# Reading a Polar Loop and an Aromatic Strand Face: A Nanobody Case Study

The most distinctive residue of this site is an asparagine. It sits in a loop of the target, beside strands rich in phenylalanine, and asks for polar partners where its neighbors offer greasy surface. The target is a DUF3168 domain-containing protein from an Oscillospiraceae bacterium; the binder is a nanobody. Everything here, structures and binding effects alike, was computed: none of these proteins was made or tested.

Target sequence: MVNDIIQGISAAAATVKNVAFYDSEAEQEFNPPCFFVQPLELDTVPQIMGQEMRMQPFDLQYFPANDEGRNSLYDLAEQLVPILRVLTLQSGQKIRGSNIKYAVQNGNLHLFVNYNVILRPSEETPQMMENLTQDQEVKE

Starting nanobody: QVQLQESGGGLVQPGGSLRLSCAASGSDFSSLELGWYRQPPGKQREWVATIFFNGYTRYADSVKGRFAISRDNAKNTVYLQMNDLKPEDTAVYYCNAFRGLRDSWGQGTQVTVSS

Predicted structure:
Amino acid sequence: MVNDIIQGISAAAATVKNVAFYDSEAEQEFNPPCFFVQPLELDTVPQIMGQEMRMQPFDLQYFPANDEGRNSLYDLAEQLVPILRVLTLQSGQKIRGSNIKYAVQNGNLHLFVNYNVILRPSEETPQMMENLTQDQEVKE
Amino acid sequence: QVQLQESGGGLVQPGGSLRLSCAASGSDFSSLELGWYRQPPGKQREWVATIFFNGYTRYADSVKGRFAISRDNAKNTVYLQMNDLKPEDTAVYYCNAFRGLRDSWGQGTQVTVSS
């Protein structure tokens, strides 16, 4: 399930900027400009009626080319936010992103977004749920 | 929950060298994005260098070719080798560890470049 979301993020990012895309299992040196995505520590939410909802956060980084400045990174973030609000998975399923924030840190653009998944209590296959999405204030 | 401690600062003449160290504890060091920042007197903290988990490095333009960041995952330590130091490099240098929405900062170490 996390890999399906990573593929969805990759496809969405490519519509805005078509550069190399790496995930947390990449062993080779990054070749900027590029994207990098990693899932972050998962907070387990309480079960309701035997179901567990997982709020899965991601950090989508953009490694700029040497000639890209801070304003260019903010412009990219503003293009990415609406795309990440509704992610289309490889299956065609749409999922909603929430708690979207971005900042320029360590020389990169960081864009944080959550996607909620439902974990069944007696099955191994998580299901994705359409979430009530609230647009988050974008800062920097 | 990462704890960071810098060392290696001091007084040095222009053209000199220093090596800063930052020891980390309390987390999976190998997964951290590690960096150095500095705060010159009377100015805002500014980014200096970053090293990623896979060894990829980035530098601010003002330090390229003079500074080198490295990491030793076995010792949970990140280093900043500073060569050809200039008076404008005078600052408090901070180690940073970043993962997710959280970052951690050390207490800082003073570097003073003066004749």
């Amino acid at each position: 399930m996390v890999n399906d979301i990573i593929q969805g993020i990759s496809a969405a990012a490519a519509t805005v900027k078509n550069v190399a895309f790496y995930d947390s299992e990449a062993e080779q040196e990054f070749n900027p400009p590029c994207f990098f995505v990693q899932p972050l520590e998962l907070d387990t939410v309480p079960q309701i009626m035997g179901q567990e909802m997982r709020m899965q956060p991601f950090d989508l980084q953009y490694f700029p080319a040497n000639d890209e400045g801070r304003n260019s990174l903010y412009d990219l973030a503003e293009q990415l936010v609406p795309i990440l609000r509704v992610l289309t998975l490889q299956s065609g399923q749409k999922i909603r992103g929430s708690n979207i924030k971005y900042a320029v840190q360590n020389g990169n653009l960081h864009l944080f977004v959550n996607y909620n998944v439902i974990l069944r209590p007696s099955e191994e296959t998580p299901q994705m749920m359409e979430n009530l999405t609230q647009d988050q204030e974008v800062k920097e | 929950q990462v704890q960071l401690q810098e060392s290696g600062g001091g007084l040095v003449q222009p053209g000199g060298s220093l090596r800063l160290s930052c020891a980390a504890s309390g987390s999976d060091f190998s997964s951290l994005e590690l960096g150095w920042y500095r705060q010159p007197p009377g100015k805002q903290r500014e980014w200096v260098a970053t090293i990623f988990f896979n060894g990829y490095t980035r530098y601010a333009d003002s330090v390229k070719g003079r500074f080198a960041i490295s990491r030793d995952n076995a010792k949970n330590t990140v280093y900043l080798q500073m060569n050809d130091l200039k008076p404008e490099d005078t600052a408090v240098y901070y180690c940073n560890a970043f993962r997710g929405l959280r970052d951690s900062w050390g207490q800082g170490t003073q570097v003073t470049v003066s004749s």

Numbering runs sequentially along each chain, so it differs from standard antibody schemes. Each variant was built on the best design so far and replaced it only if predicted to bind better.

## The starting interface

The asparagine is target Asn106. In the starting model, binder Glu33 (CDR1), Tyr37 and Trp47 (framework) and Thr50 (CDR2) all met it. Elsewhere in CDR2, Phe52, Phe53, Asn54 and Tyr56 lay against a target surface that included Phe30, Phe36 and Phe63, while Arg58 bonded to the backbone of Pro64. In CDR3, Phe98 and Leu101 covered target Phe112.

## CDR1 and CDR3

The first variant carried Glu33→Tyr and Asp103→Ser. Glu33 had hydrogen-bonded to target Asn106, and Asp103 lightly touched Gln105. The pair was predicted to be unfavorable for binding. The model gave no reliable placement for either new side chain, so contacts cannot explain the result; losing the acidic group beside Asn106 may have contributed.

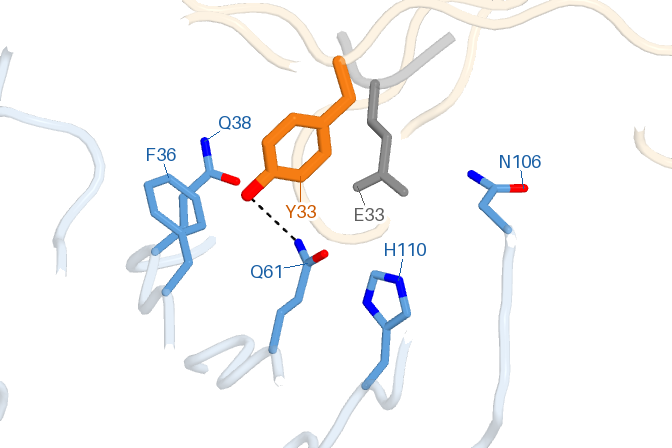
Glu33→Tyr near target Gln61, Asn106 and His110, with the old side chain gray, the new one orange and the target's residues blue. The close-ups each come from a single predicted structure, whose polar contacts are dashed; a bond that most other predictions lack is treated as absent in the text.

Next came Phe98→Leu with Arg99→Tyr. Phe98 had packed on target Gln105, His110 and Phe112; Arg99 had only grazed Leu40 and its neighbors. The two mutations together were predicted to leave binding about unchanged, and the starting design was kept. Leu98 held only Gln105, while Tyr99 packed on Leu40 and Glu41 and bonded to the latter's backbone. The smaller side chain's losses and the larger one's gains may have offset each other.

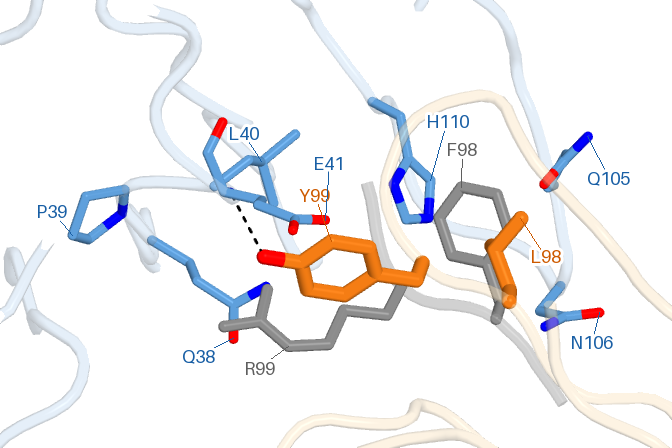
Phe98→Leu and Arg99→Tyr beside target Leu40, Glu41, Gln105 and His110.

Asn96→His and Leu101→Trp were then combined. Asn96 had brushed target Gln105 and Asn106, and Leu101 had packed on Phe112. With these mutations, predicted binding got better, and both were carried forward. His96 made the same light contacts as before, but Trp101 spread over Lys101, Tyr102, Ala103 and Phe112. The broader aromatic surface probably helped, though the pair was not separated.

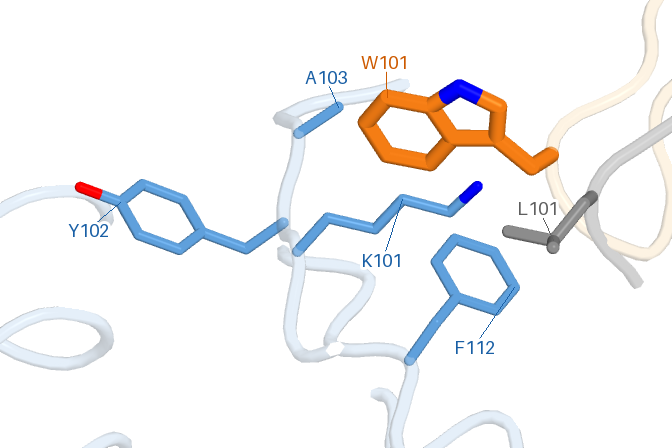
Leu101→Trp against target Lys101, Tyr102, Ala103 and Phe112.

Gly100→Arg and Arg102→Tyr followed. Gly100 had lain lightly against target Leu40 and Phe112, and Arg102 had touched Glu41. Set against the best design so far, the variant's predicted affinity came out behind. Neither new side chain could be placed with confidence. A large, charged residue in place of glycine may have been hard to fit.

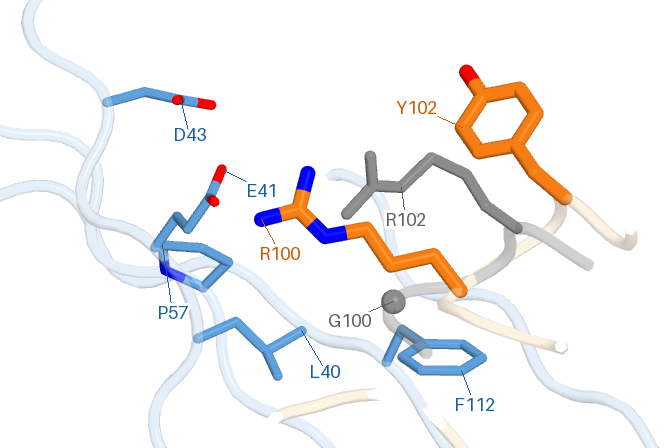
Gly100→Arg and Arg102→Tyr near target Leu40, Glu41 and Phe112.

## The CDR2 face

The next variant joined Thr50→Gln to Asn54→Glu. Thr50 had packed on target Asn106, and Asn54 on Phe30. The predicted consequence was weakened binding. Gln50 still packed on Asn106, but Glu54 held no steady contact, and Glu33 lost its hydrogen bond to Asn106. A negative charge is plausibly a poor neighbor for Phe30.

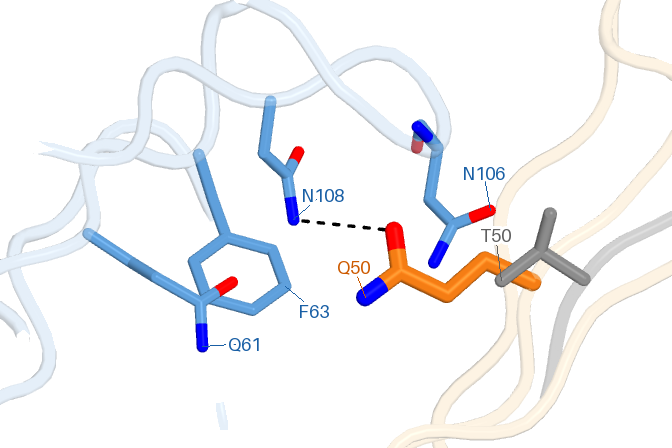
Thr50→Gln beside target Asn106, Asn108, Gln61 and Phe63.

Phe53→Leu was paired with Gly100→Leu. Phe53 had packed on target Phe36, while Gly100 again made only light contact with Leu40 and Phe112. The reading here is a probable large loss in predicted affinity. No dependable pose emerged, so the cause is open; the lost aromatic ring and the added bulk at position 100 are both candidates.

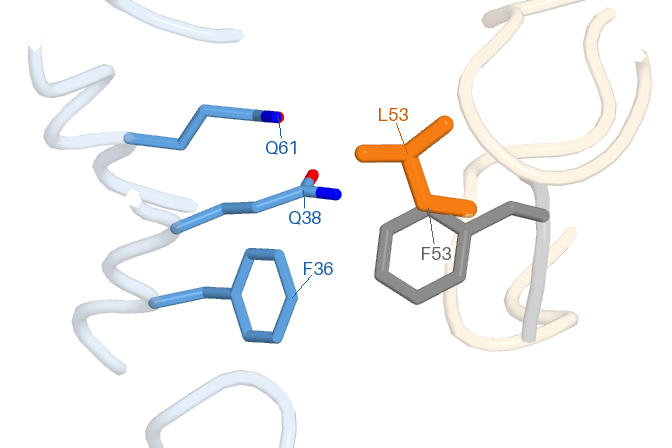
Phe53→Leu near target Phe36, Gln38 and Gln61.

Tyr56→Phe came with Arg58→Asn. Tyr56 had packed on target Phe30, Pro32 and Phe63; Arg58 had bonded to Asn108 and to the backbone of Asn106 and Gly107. The combined effect was predicted to be strongly unfavorable for binding. With neither replacement reliably placed, the contacts do not show which mutation mattered. The first removed only a hydroxyl, the second a long, charged side chain.

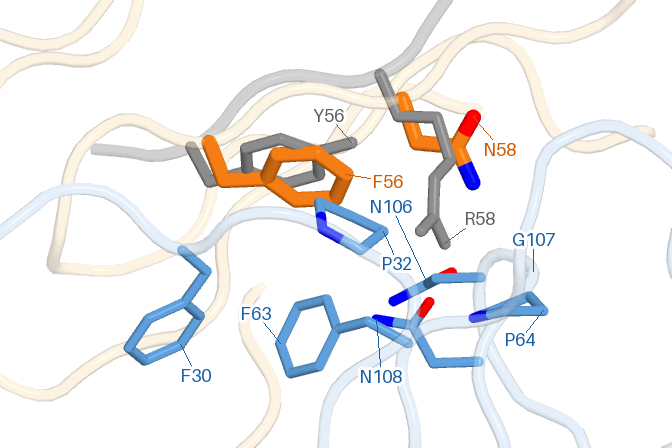
Tyr56→Phe and Arg58→Asn among target Phe30, Phe63, Asn106 and Asn108.

## The outer arm of CDR3

Arg99→Lys and Trp101→Val were tried together. By now Arg99 packed on target Leu40 and formed a salt bridge with Glu41, and Trp101 covered Lys101, Tyr102, Ala103 and Phe112. This pair was predicted to weaken binding to the target severely. The new side chains had no trustworthy positions, but valine offers far less surface than tryptophan, a likely part of the loss.

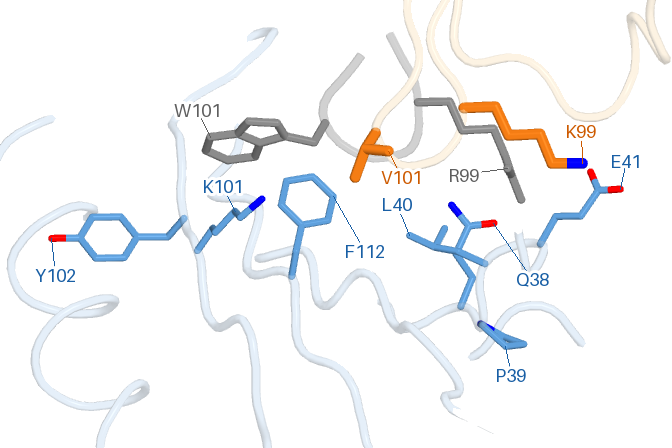
Arg99→Lys and Trp101→Val near target Leu40, Glu41, Tyr102 and Phe112.

Arg99→Lys returned, now beside Gly100→Tyr. The residues replaced were the salt-bridging arginine and the glycine lying lightly on target Leu40 and Phe112. Predicted binding got much worse. Again the model could not settle the new side chains, leaving the result unexplained by contacts; bulk at position 100 remains a suspect.

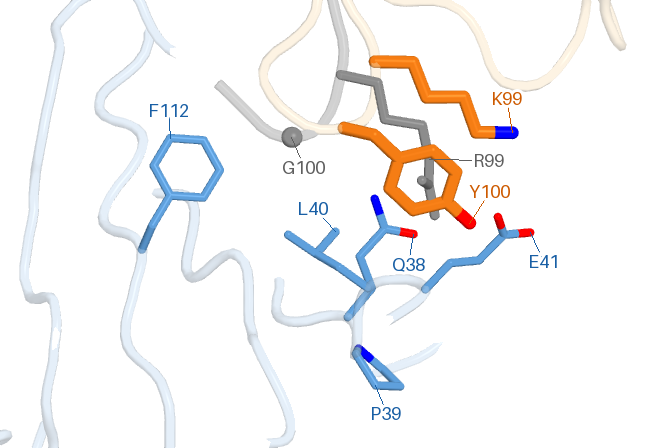
Arg99→Lys and Gly100→Tyr beside target Leu40, Glu41 and Phe112.

## CDR2 and CDR3 in combination

Tyr56→Met and Arg99→Lys altered both loops. Tyr56 had packed on target Phe30, Pro32 and Phe63, and Arg99 had held Leu40 and Glu41. The variant's predicted affinity fell behind that of the best design so far. Met56 kept Phe30 and Phe63 but not Pro32, and Lys99 held nothing steadily. Trp101 gained a hydrogen bond to Asp59, evidently not enough to compensate. Lysine retains arginine's positive charge, so charge alone seems insufficient at position 99.

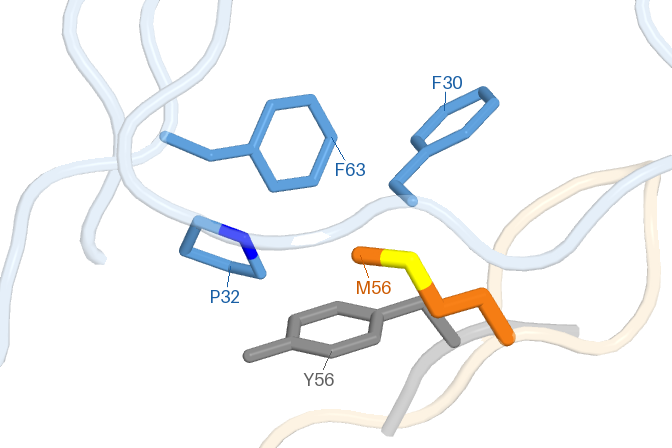
Tyr56→Met against target Phe30, Pro32 and Phe63.

Thr50→Met and Arg99→Tyr were combined next. Thr50 had packed on target Asn106; Arg99 had packed on Leu40 and paired with Glu41. The predicted consequence was strengthened binding, and both mutations were carried forward. Met50 still packed on Asn106, and Tyr99 on Leu40, without the salt bridge. Nearby, Phe52 gained Phe30 and Phe36 while leaving Asn108. Greater nonpolar surface may explain the gain, but the pair does not reveal which mutation supplied it.

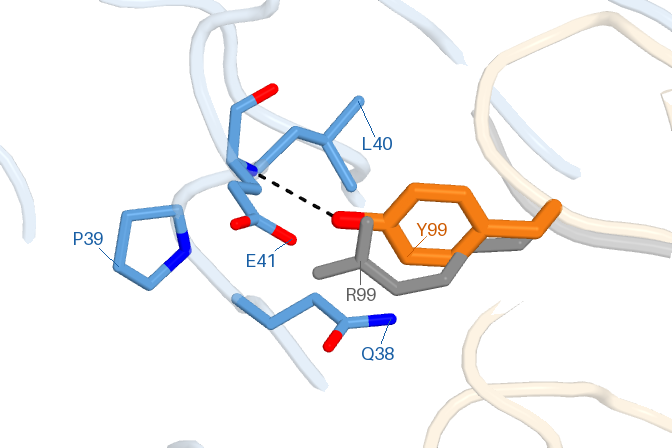
Arg99→Tyr beside target Leu40, Glu41, Gln38 and Pro39.

Arg58→His was joined to Trp101→Ile. Arg58 had bonded to target Asn108 and to the backbone of Asn106 and Gly107, and Trp101 had spanned Lys101 to Ala103 and Phe112. The likely result was a large loss in predicted affinity. His58 merely brushed its old partners, and Ile101 kept only Phe112. Glu33 also lost its bond to Asn106. The smaller surface at position 101 probably contributed.

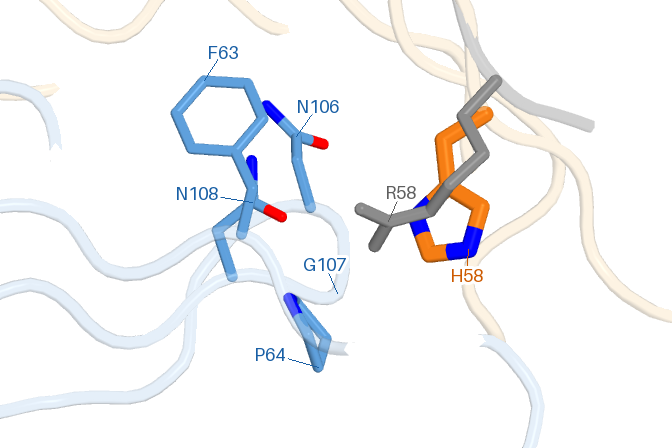
Arg58→His near target Asn106, Gly107 and Asn108.

## The CDR1 floor and the aromatic contacts

Gly35→Val accompanied Tyr56→Phe. Gly35 had lightly touched target Asn106, and Tyr56 had packed on Phe30, Pro32 and Phe63. The pair was predicted to be highly unfavorable for binding. Neither replacement had a dependable pose, so the contacts offer no explanation; added bulk at position 35 may have disturbed the fit.

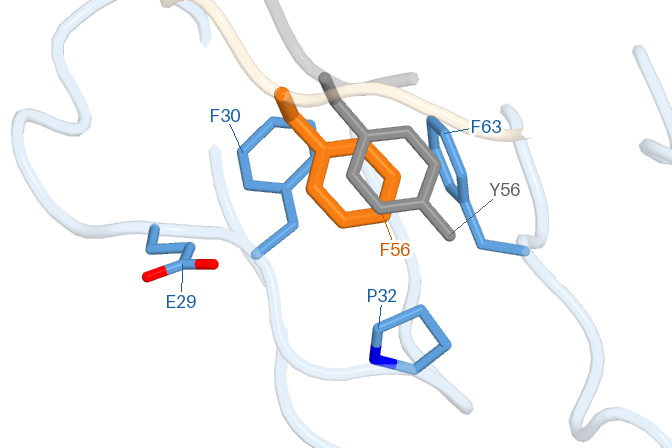
Tyr56→Phe near target Phe30, Pro32 and Phe63.

Phe53→Val and Trp101→Met both changed aromatic residues, the first packed on target Phe36, the second on Lys101, Tyr102, Ala103 and Phe112. Together they were predicted to weaken binding to the target. Val53 lost steady contact, while Met101 retained only Lys101 and Phe112. Reduced aromatic surface is a reasonable explanation for the pair.

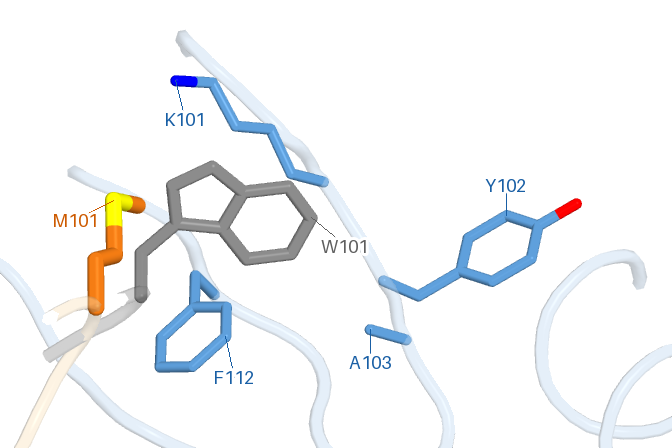
Trp101→Met against target Lys101, Tyr102, Ala103 and Phe112.

## CDR3 and the polar strand residues

Tyr99→Gly was paired with Asp103→His. Tyr99 had packed on target Leu40; Asp103 had just touched Gln105. Predicted binding got worse. His103 packed on and hydrogen-bonded to Gln105, but Gly99 held nothing, and Phe98 lost Phe112. The missing side chain at position 99 may have cost more than the new polar contact returned.

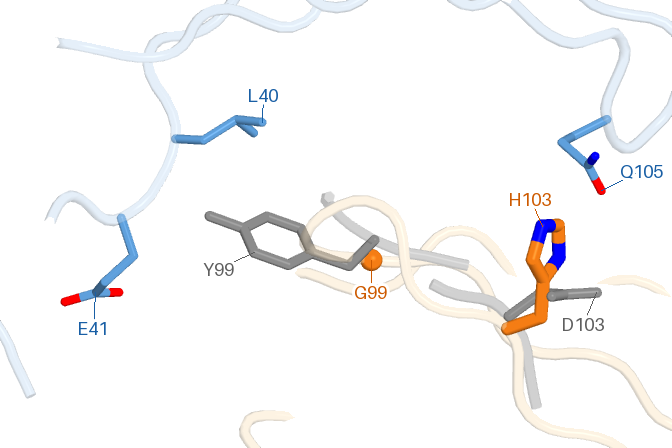
Tyr99→Gly and Asp103→His near target Leu40, Glu41 and Gln105.

Arg58→His appeared again, with Phe98→Ile. Arg58 had bonded to target Asn108 and the neighboring loop backbone, and Phe98 had packed on Gln105, His110 and Phe112. The variant's predicted affinity came out far behind the best design so far. No reliable pose was available to explain why, though isoleucine cannot replace phenylalanine's aromatic ring.

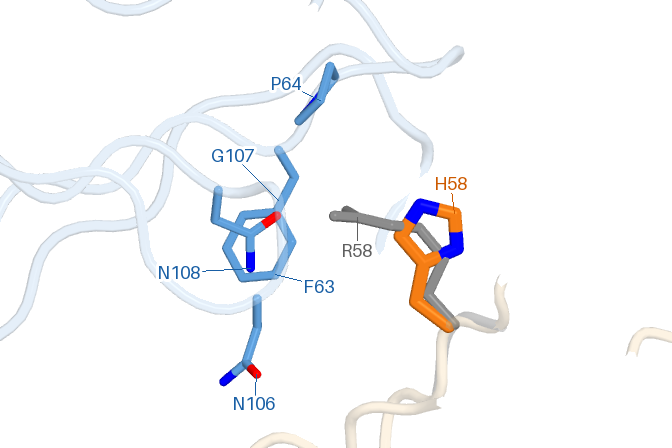
Arg58→His, laid onto the earlier design's pose, near target Asn106, Gly107 and Asn108.

Arg58→Asn was then combined with Phe98→Tyr. The original residues were the same two, with the same contacts. The predicted consequence was strengthened binding, and both mutations were carried forward. Asn58 made no steady contact, but Tyr98 hydrogen-bonded to target Asp59 and packed on it and His110. Glu33 gained a bond to Gln61, and Trp101 reached His110 and Leu111; Tyr99 lost Leu40. Tyrosine's added polar group beside Asp59 is a plausible source of the gain.

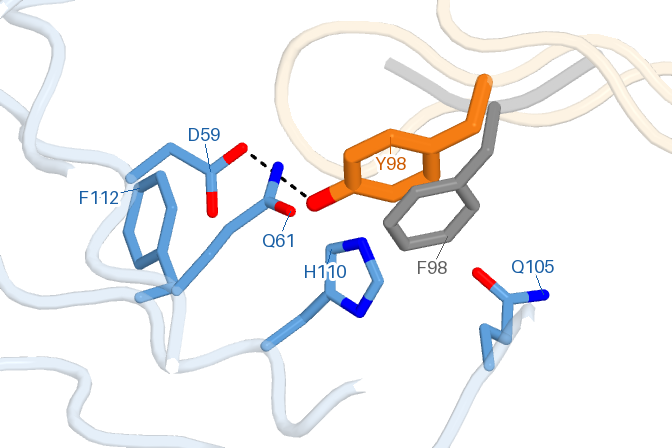
Phe98→Tyr among target Asp59, Gln61, Gln105 and His110.

This last variant was the best overall, predicted to bind far better than the starting design.

Final nanobody: QVQLQESGGGLVQPGGSLRLSCAASGSDFSSLELGWYRQPPGKQREWVAMIFFNGYTNYADSVKGRFAISRDNAKNTVYLQMNDLKPEDTAVYYCHAYYGWRDSWGQGTQVTVSS

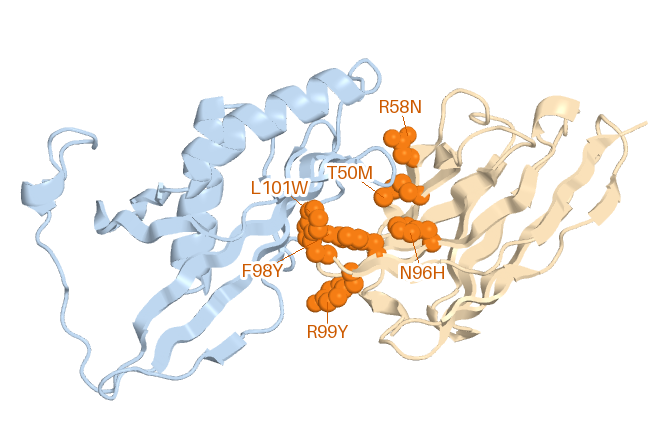
The whole final complex, with the target pale blue, the binder pale orange and the side chains changed from the start shown as orange spheres.

## What this target wants from a binder

The predictions favor a broad aromatic side chain at binder position 101, where tryptophan covers target Tyr102 and Phe112; valine, isoleucine and methionine all appeared in weaker variants, though always with a second mutation. Position 98 seems to suit tyrosine, which can both pack and bond near Asp59.

In CDR2, keeping Phe53 against Phe36 and Tyr56 against Phe30, Pro32 and Phe63 looks prudent, since every variant that changed either fared worse. Methionine is acceptable at position 50, and a negative charge at 54 is best avoided. Glu33 appears worth keeping for its polar contacts, including Asn106.

Small residues look safest at positions 35 and 100, where every larger replacement tried came in a losing pair. At 99, tyrosine was accepted twice without loss, while lysine and glycine appeared only in weaker variants. Position 58 is less settled: histidine failed in both pairings, but asparagine appeared in one poor variant and in the best one, so the arginine's bonds are evidently dispensable in the right setting. Because the mutations came in pairs, these are preferences to test, not rules.